Mutating a minibinder against sand fly POP5

A tyrosine on a helix of the ribonuclease P/MRP protein subunit POP5, from Phlebotominae, is the landmark of the site examined here. The binder is a helical miniprotein of 90 residues. Structures and outcomes alike are computed, so every statement about binding is a prediction drawn from a modeled interface.

Target sequence: MVRVKYRYTLVKIVTPHGKLFRPPITDLAESLRAFCLKSYGDVGLASVQSLKIKYIDEISPIFIVRLRHGPHRFMTSIFPLLKQIDGNLIKLECLLTTSTIKRIYMFLLENTEKVLLPEQKKILPKAETS

Starting binder: HHHHGPDFAFLIGTIIRLAARKKISKKQLKKTVKKLKKLVKKIAKYDKKLAKKLNKYIKKLEKIAKSKKIDKKKIIKIQKKMKKIVKKAL

Predicted complex (target, then binder):
Amino acid sequence: MVRVKYRYTLVKIVTPHGKLFRPPITDLAESLRAFCLKSYGDVGLASVQSLKIKYIDEISPIFIVRLRHGPHRFMTSIFPLLKQIDGNLIKLECLLTTSTIKRIYMFLLENTEKVLLPEQKKILPKAETS
Amino acid sequence: HHHHGPDFAFLIGTIIRLAARKKISKKQLKKTVKKLKKLVKKIAKYDKKLAKKLNKYIKKLEKIAKSKKIDKKKIIKIQKKMKKIVKKAL
């Protein structure tokens, strides 16, 4: 009996000017696979073939990617290195890697400031922190 | 469990968005309420209790959208309560 173990990574797309960048899901997935190939060759690509973009948000600059446990390390290692998607300068920040989507939802609800664009943060009440 | 798929993530994002605007117009608030109503309808198919709790606060947002002055402090209070409700349901 073989159980498939997954990891879910919450990633923030940061742009130089703070504008929302929301690529099509297929472009995002292709860019991640292509960069794994560039970084690690055929082993890197094969390791992340099962990647799935579970969610990309309409208004906050986040997405959720699912990968098998173990190979997900190839993906998380490239996040600080990937500088462009679809010709757009970006920075990928890994906010959380976890075994359950539930923990990502808890993170979003508890850490609203971390998942917002800079202009969106200016209007949050500061008293939310202890 | 797959029942917290894209619809639930969109719900959380829409709730977060309530407090993320410097100024919110009546038009924008009405659009957000409409989106929340649609999302909660979908969620009611698998979590009726959560939908009922959220609908109470969606009605309050709708009343604010119809008022002459939009009170951002009231929207923030409602958003915080909606976040707590969703958090409890997780």

That tyrosine, Y105, shares its helix with target M106, L108, L109, E110 and T112. The binder's first helix meets Y105 through F8, A9 and I12, and reaches target Y55 and I59 through F10 and R17, respectively. Its fourth helix and final residue lie against the target helix through K83, V86, K87 and L90. Each variant is made from, and compared with, the best design so far, called the incumbent. Mutations always refer to the binder.

The first variant combines G5H, F10W and K22E, with no effect on affinity expected. H5 keeps the backbone hydrogen bond to target Y105, and W10 adds target E58 to the existing Y55 contact. E22, however, only grazes target I123, and binder K83 loses its salt bridge to target E128. Gains and losses may cancel, and the starting design stays.

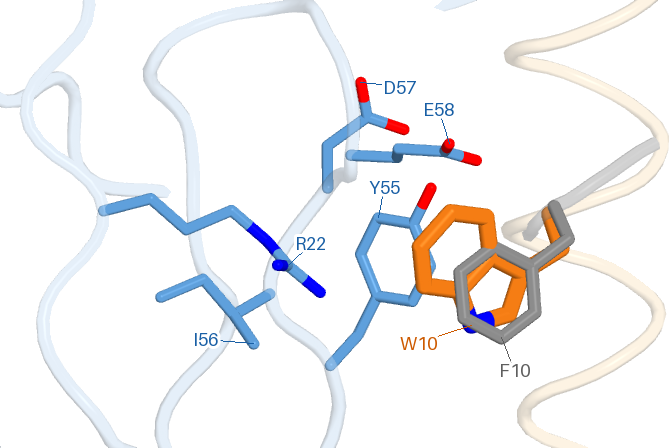
F10W near target Y55 and E58, with the old side chain in gray, the new one in orange and target residues in blue. These views use one predicted model apiece and draw its polar contacts as dashes; the text goes by what most predictions agree on, which may be fewer bonds.

The binder bearing I12Y and K87M is predicted to stick far less well than the incumbent. I12 sits among target Y105, L108 and L109, where tyrosine may be too bulky, and methionine cannot replace the salt bridge from K87 to target E110. The variant has no reliable placement on the target, so both explanations are inferences.

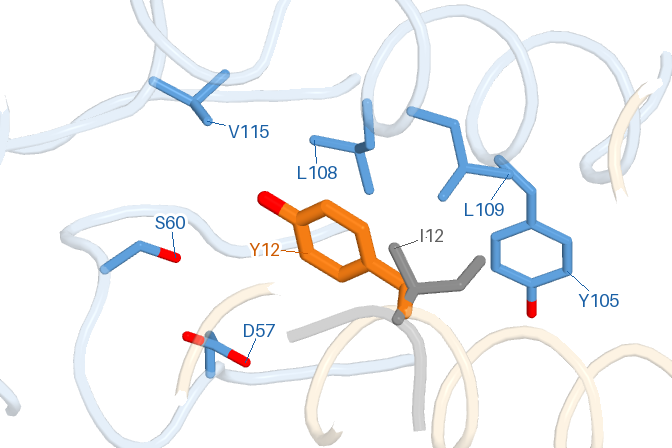
I12Y with target Y105, L108 and L109.

For K80H with L90V, predicted binding is lower. K80 only brushes target P125, whereas L90 rests against target K102, Y105 and M106. The shorter valine may not span that patch, although the modeled complex is too uncertain to show this.

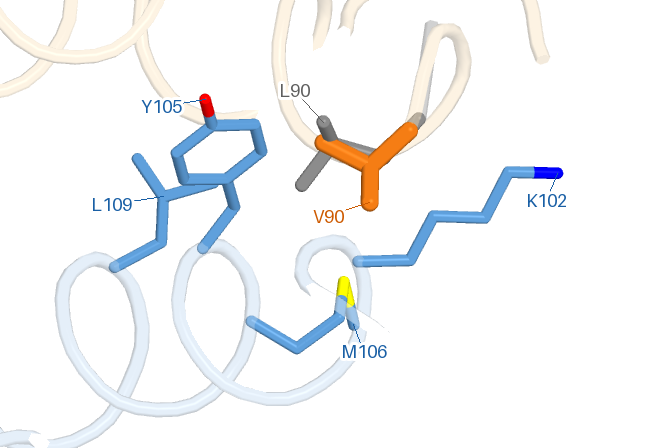
L90V with target K102, Y105 and M106.

The expected effect of F10L, G13P and R17L on affinity is detrimental. The mutations alter the side chains touching target Y55 and I59, and put proline within the first helix, near target D57. Proline lacks the amide hydrogen that a helix needs, making it a plausible cause, but no dependable pose emerges.

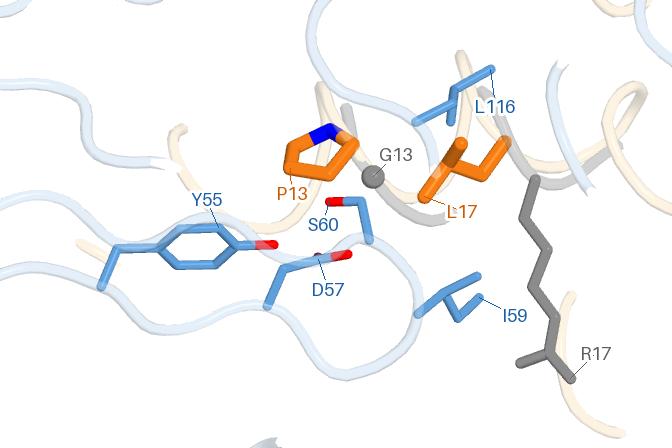
R17L and G13P with target Y55, D57 and I59.

With R17L and L90V together, the binder is predicted to hold the target far more weakly. Its position is again unresolved. Leucine might seem a match for target I59, but the neighboring D57, E58 and S60 are polar, and L90 is shortened at the same time. Neither mutation is tested alone.

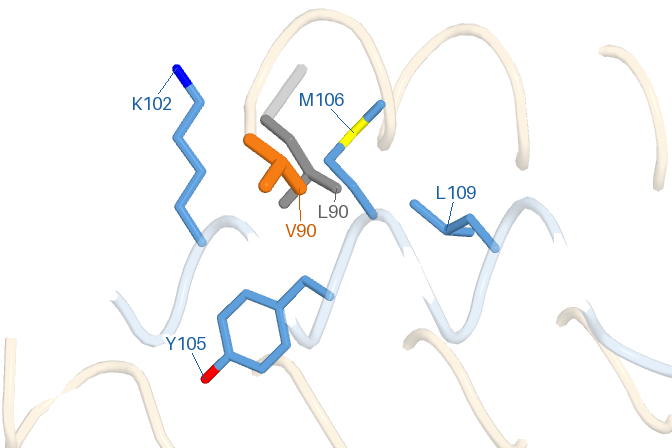
L90V beside target Y105, M106 and L109.

For I12H and L90T, computed binding is much lower, and no convincing complex forms. Both mutations put polar groups where aliphatic side chains meet target Y105 and its neighbors. Burying such groups without hydrogen-bond partners would be costly.

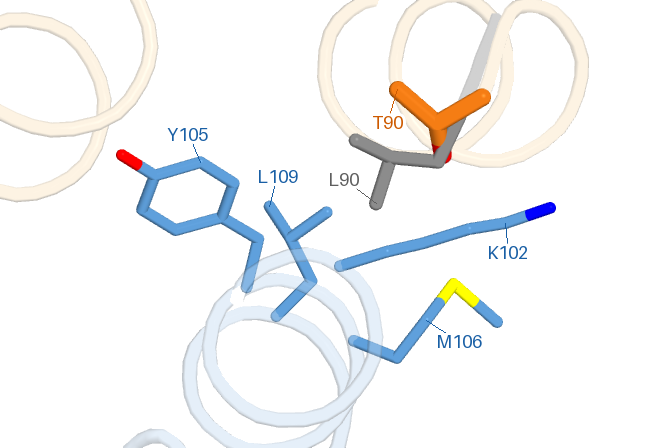
L90T near target Y105 and M106, with the variant laid onto the earlier design's pose.

Pairing F8M with L90Q has a strongly detrimental predicted effect on affinity. Both original residues touch target Y105. Exchanging a ring for a flexible chain, and leucine for an amide, may loosen the cover over that tyrosine, though the model cannot place this variant with confidence.

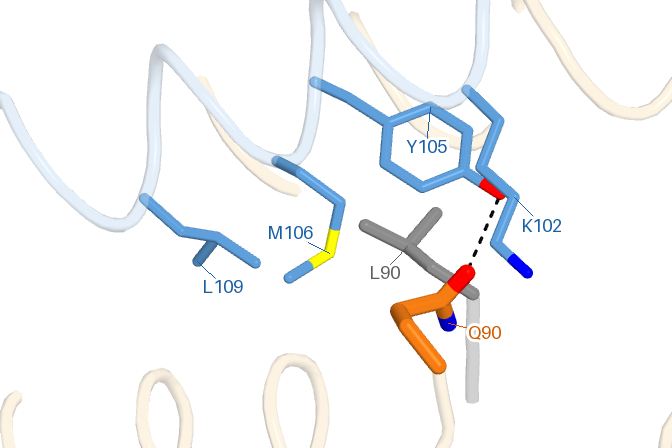
L90Q with target K102, Y105 and M106.

A binder carrying H4Y, I16L, A20T and K83L is expected to stick much less well. H4 only skims target Y105, but I16 contacts L108 and A20 contacts Q120. Leucine at 83 can supply neither the hydrogen bond to target T112 nor the salt bridge to E128. Without a trustworthy pose, the loss cannot be apportioned.

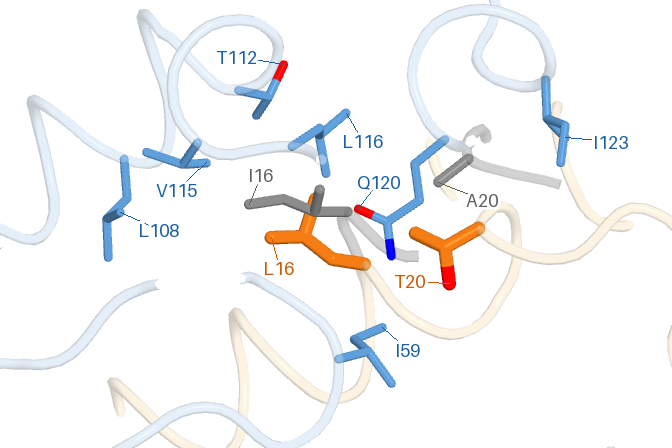
A20T and I16L with target L108, T112 and Q120.

For H4D, R17Q and A19G, predicted binding is higher. The binder shifts, and D4 gains a backbone hydrogen bond to target K54, a lysine that could also favor its negative charge. Q17 retains target I59, while G19 makes no lasting contact. Binder F10 gains target I56 and D57, including a backbone hydrogen bond to I56, perhaps outweighing lost contacts with P125 and E128. All three mutations pass into the new incumbent.

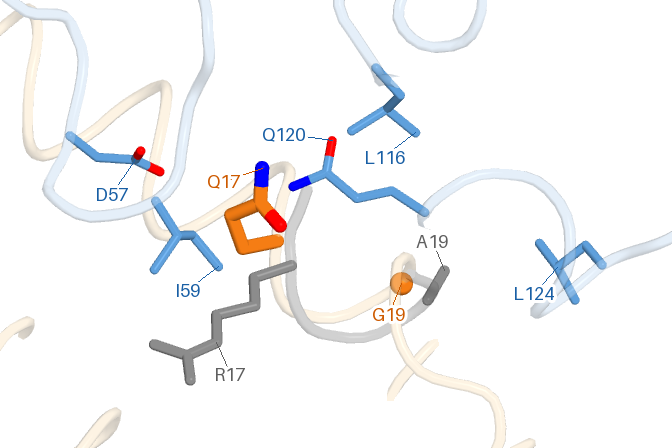
R17Q and A19G with target D57, I59 and L124.

The modeled effect of F8W and Q17T on affinity is strongly beneficial, and both are carried forward. The partners remain target Y105 and I59, respectively. Binder A9 and A20 recover contacts with target Y55 and Q120, while F10 gives up I56 and D57. The broader tryptophan ring may cover Y105 better, and threonine offers I59 a methyl group while remaining polar, but the contacts alone do not explain so large a gain.

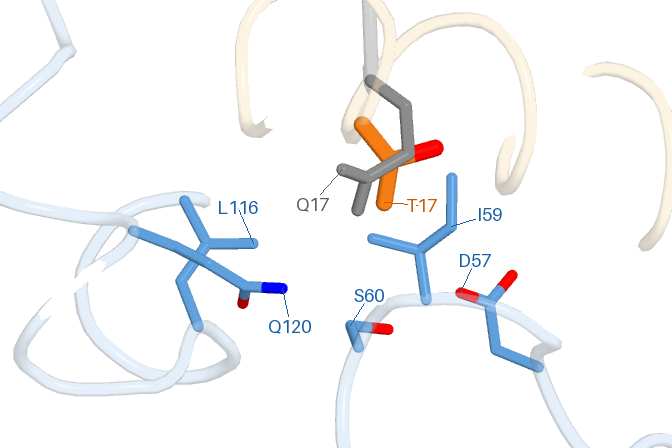
Q17T with target D57, I59 and S60.

The binder bearing A9E, I12V, T17E and I76V is predicted to stick far less well than the incumbent. In a shifted pose, E9 hydrogen-bonds to target Y105 but loses Y55, and E17 brings its negative charge close to target E58. V12 keeps the partners of I12, while V76 lets go of target P125. The glutamates are the likelier culprits, one beside aromatic rings and the other facing a like charge.

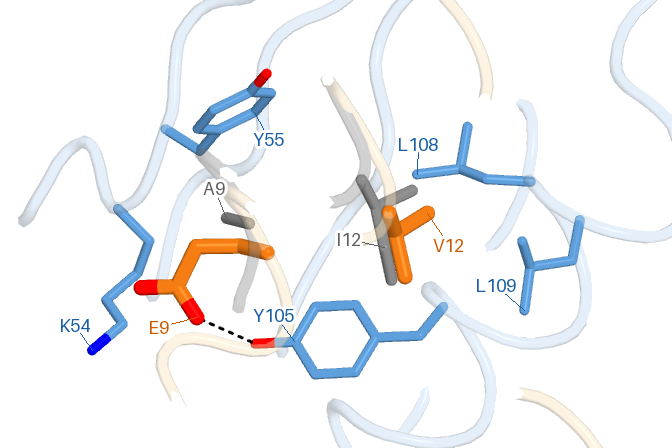
I12V and A9E with target Y55, Y105 and L109.

For G5A, K72R, Q79S and K83D, computed binding is much lower, with no credible pose. The first three positions have little or no contact with the target. K83, by contrast, lies along target L109 and hydrogen-bonds to its backbone and to T112. A short, negative aspartate is unlikely to do the same.

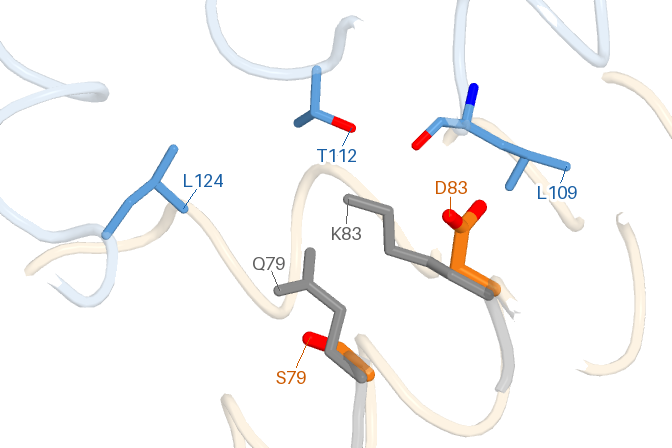
K83D and Q79S near target L109 and T112, with the variant laid onto the earlier design's pose.

H3W, W8V and I16S together have a strongly detrimental expected effect on affinity. W3 preserves the contacts of H3 with target K102 and Y105, and V8 still touches Y105, though with a much smaller side chain. S16 hydrogen-bonds to the target helix at L108 and T112 but loses L109. The new bonds apparently do not repay the nonpolar surface removed.

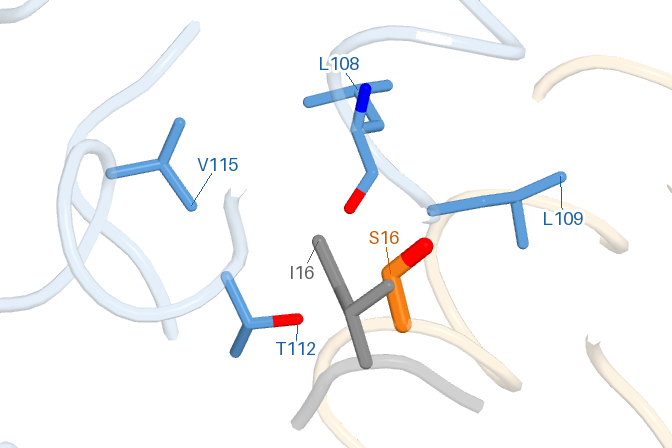
I16S with target L108, L109 and T112.

With A9M, F10K, I12V and K22Y, the binder is predicted to stick better than the incumbent. M9 keeps target Y55 and Y105 and extends to K54 and I101, plausibly filling space that alanine leaves open. Y22 settles against target L124, whereas K22 only grazed I123, and binder K72 gains a hydrogen bond to the backbone of target K122. K10 largely releases Y55, and V12 holds the same partners as before, so valine is evidently tolerated there. All four mutations are retained.

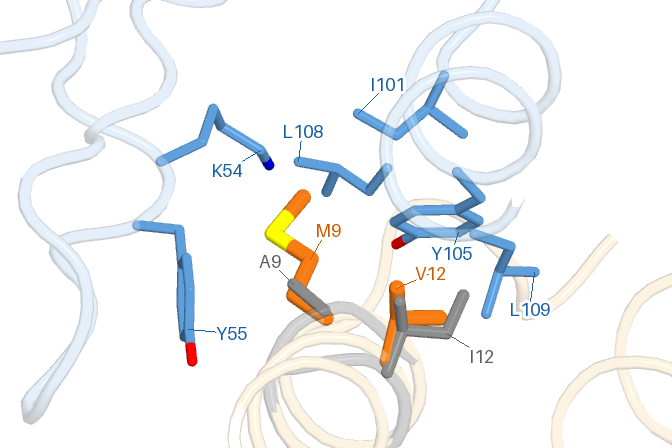
A9M and I12V with target K54, Y55, I101 and Y105.

For I16S, T17S and Y22M, predicted binding is lower. Serine at 16 again trades target L109 for a hydrogen bond to the L108 backbone. S17 keeps target I59 but loses S60, and M22 leaves L124. The binder shifts and forms a salt bridge from its R21 to target E58, which seems insufficient compensation.

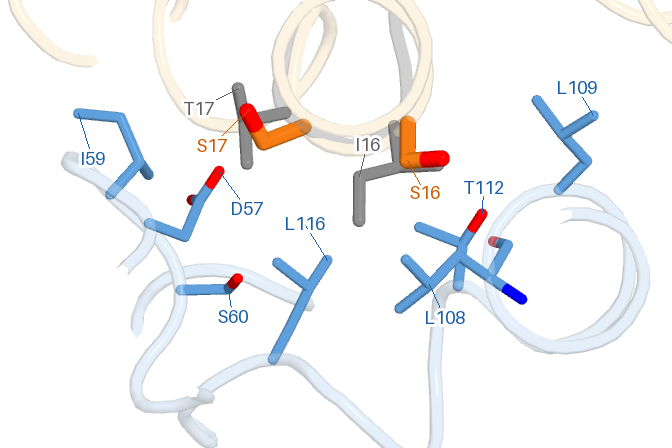
I16S and T17S with target I59, S60, L108 and L109.

The computed effect of K10G, K23P and L90K on affinity is detrimental. Position 10 stays marginal, P23 loses target L124, and K90 abandons target Y105 and M106 to hover near K102, another positive charge. As the pose moves, binder H3 also loses target K102 and Y105. The result is consistent with a preference for leucine at 90, without isolating it.

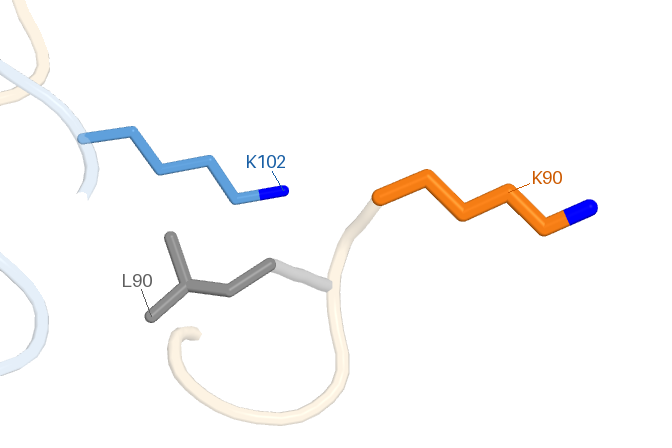
L90K near target K102, with the old binder laid onto the new pose.

The binder bearing G5V and K23W is expected to stick less well than the incumbent. V5 gains target I101 and a backbone hydrogen bond to Y105, while W23 meets I59 instead of L124. The accompanying shift costs binder H3 its contacts with target K102 and Y105, and M9 exchanges target K54 for I64 and L108. The added bulk may displace an arrangement that already fits.

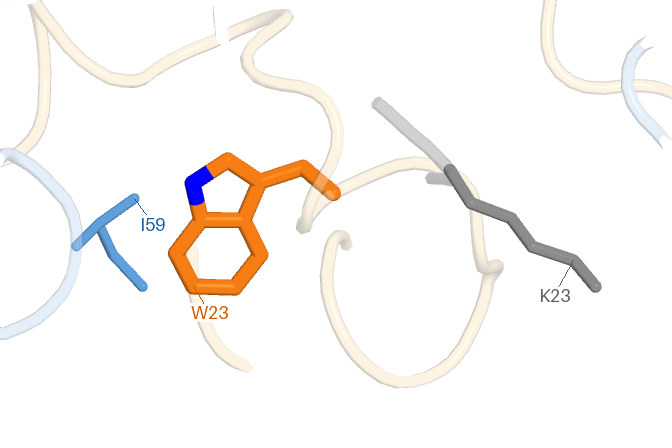
K23W near target I59, with the old binder laid onto the new pose.

For D4H, G5S, T17N and K83I, modeled binding is lower. H4 touches target Y8 and I101 but forfeits the hydrogen bonds to Y8 and K54 and the salt bridge to K54. I83 keeps nonpolar contact with target L109 but cannot hydrogen-bond to its backbone or to T112. S5 remains peripheral, and although N17 gains hydrogen bonds to target D57 and S60, the losses at 4 and 83 probably dominate.

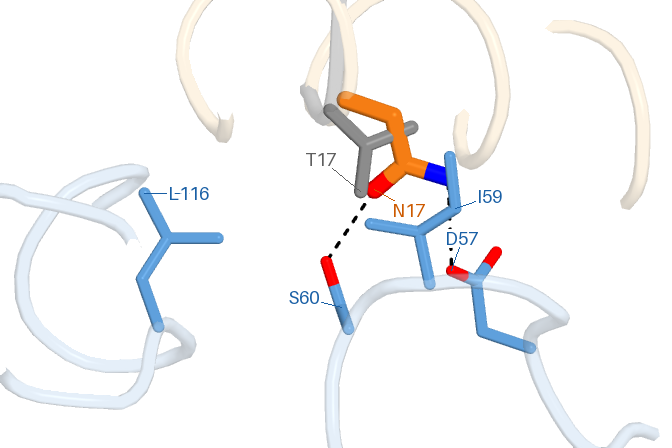
T17N with target D57, I59 and S60.

The best design overall carries H4D, F8W, A9M, F10K, I12V, R17T, A19G and K22Y. It is predicted to bind far better than the starting design, and its interface is modeled with confidence.

Final binder: HHHDGPDWMKLVGTIITLGARYKISKKQLKKTVKKLKKLVKKIAKYDKKLAKKLNKYIKKLEKIAKSKKIDKKKIIKIQKKMKKIVKKAL

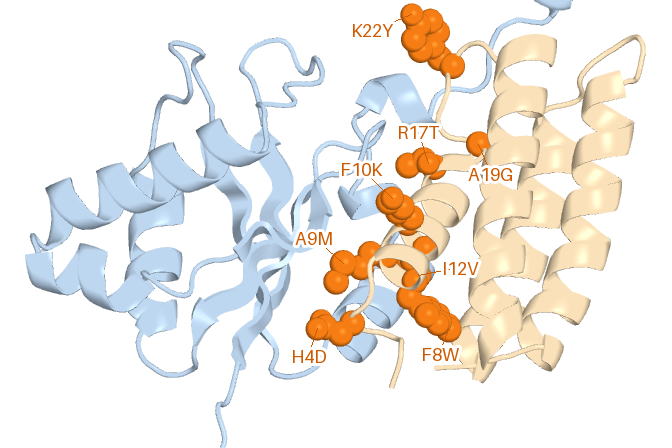
The final complex, with the target in pale blue, the binder in pale orange and side chains that differ from the start as orange spheres.

The predictions favor a largely nonpolar cover over target Y105, M106, L108 and L109. On the binder, this means a large aromatic at 8, a long hydrophobic side chain such as methionine at 9, valine or isoleucine at 12, isoleucine at 16 and leucine at 90. Around this core, they favor aspartate at 4 for target K54 and Y8, lysine at 83 for the L109 backbone and T112, and lysine at 87 for E110. Threonine at 17 suits target I59 and S60, and tyrosine at 22 suits L124.

The predictions disfavor rings at 12, serine at 16, smaller or polar residues at 90, glutamate at 9 or 17, proline within the first helix, and replacement of K83. Because every variant combines mutations, these preferences are inferences, best supported at 16, 83 and 90, where losses recur in different combinations.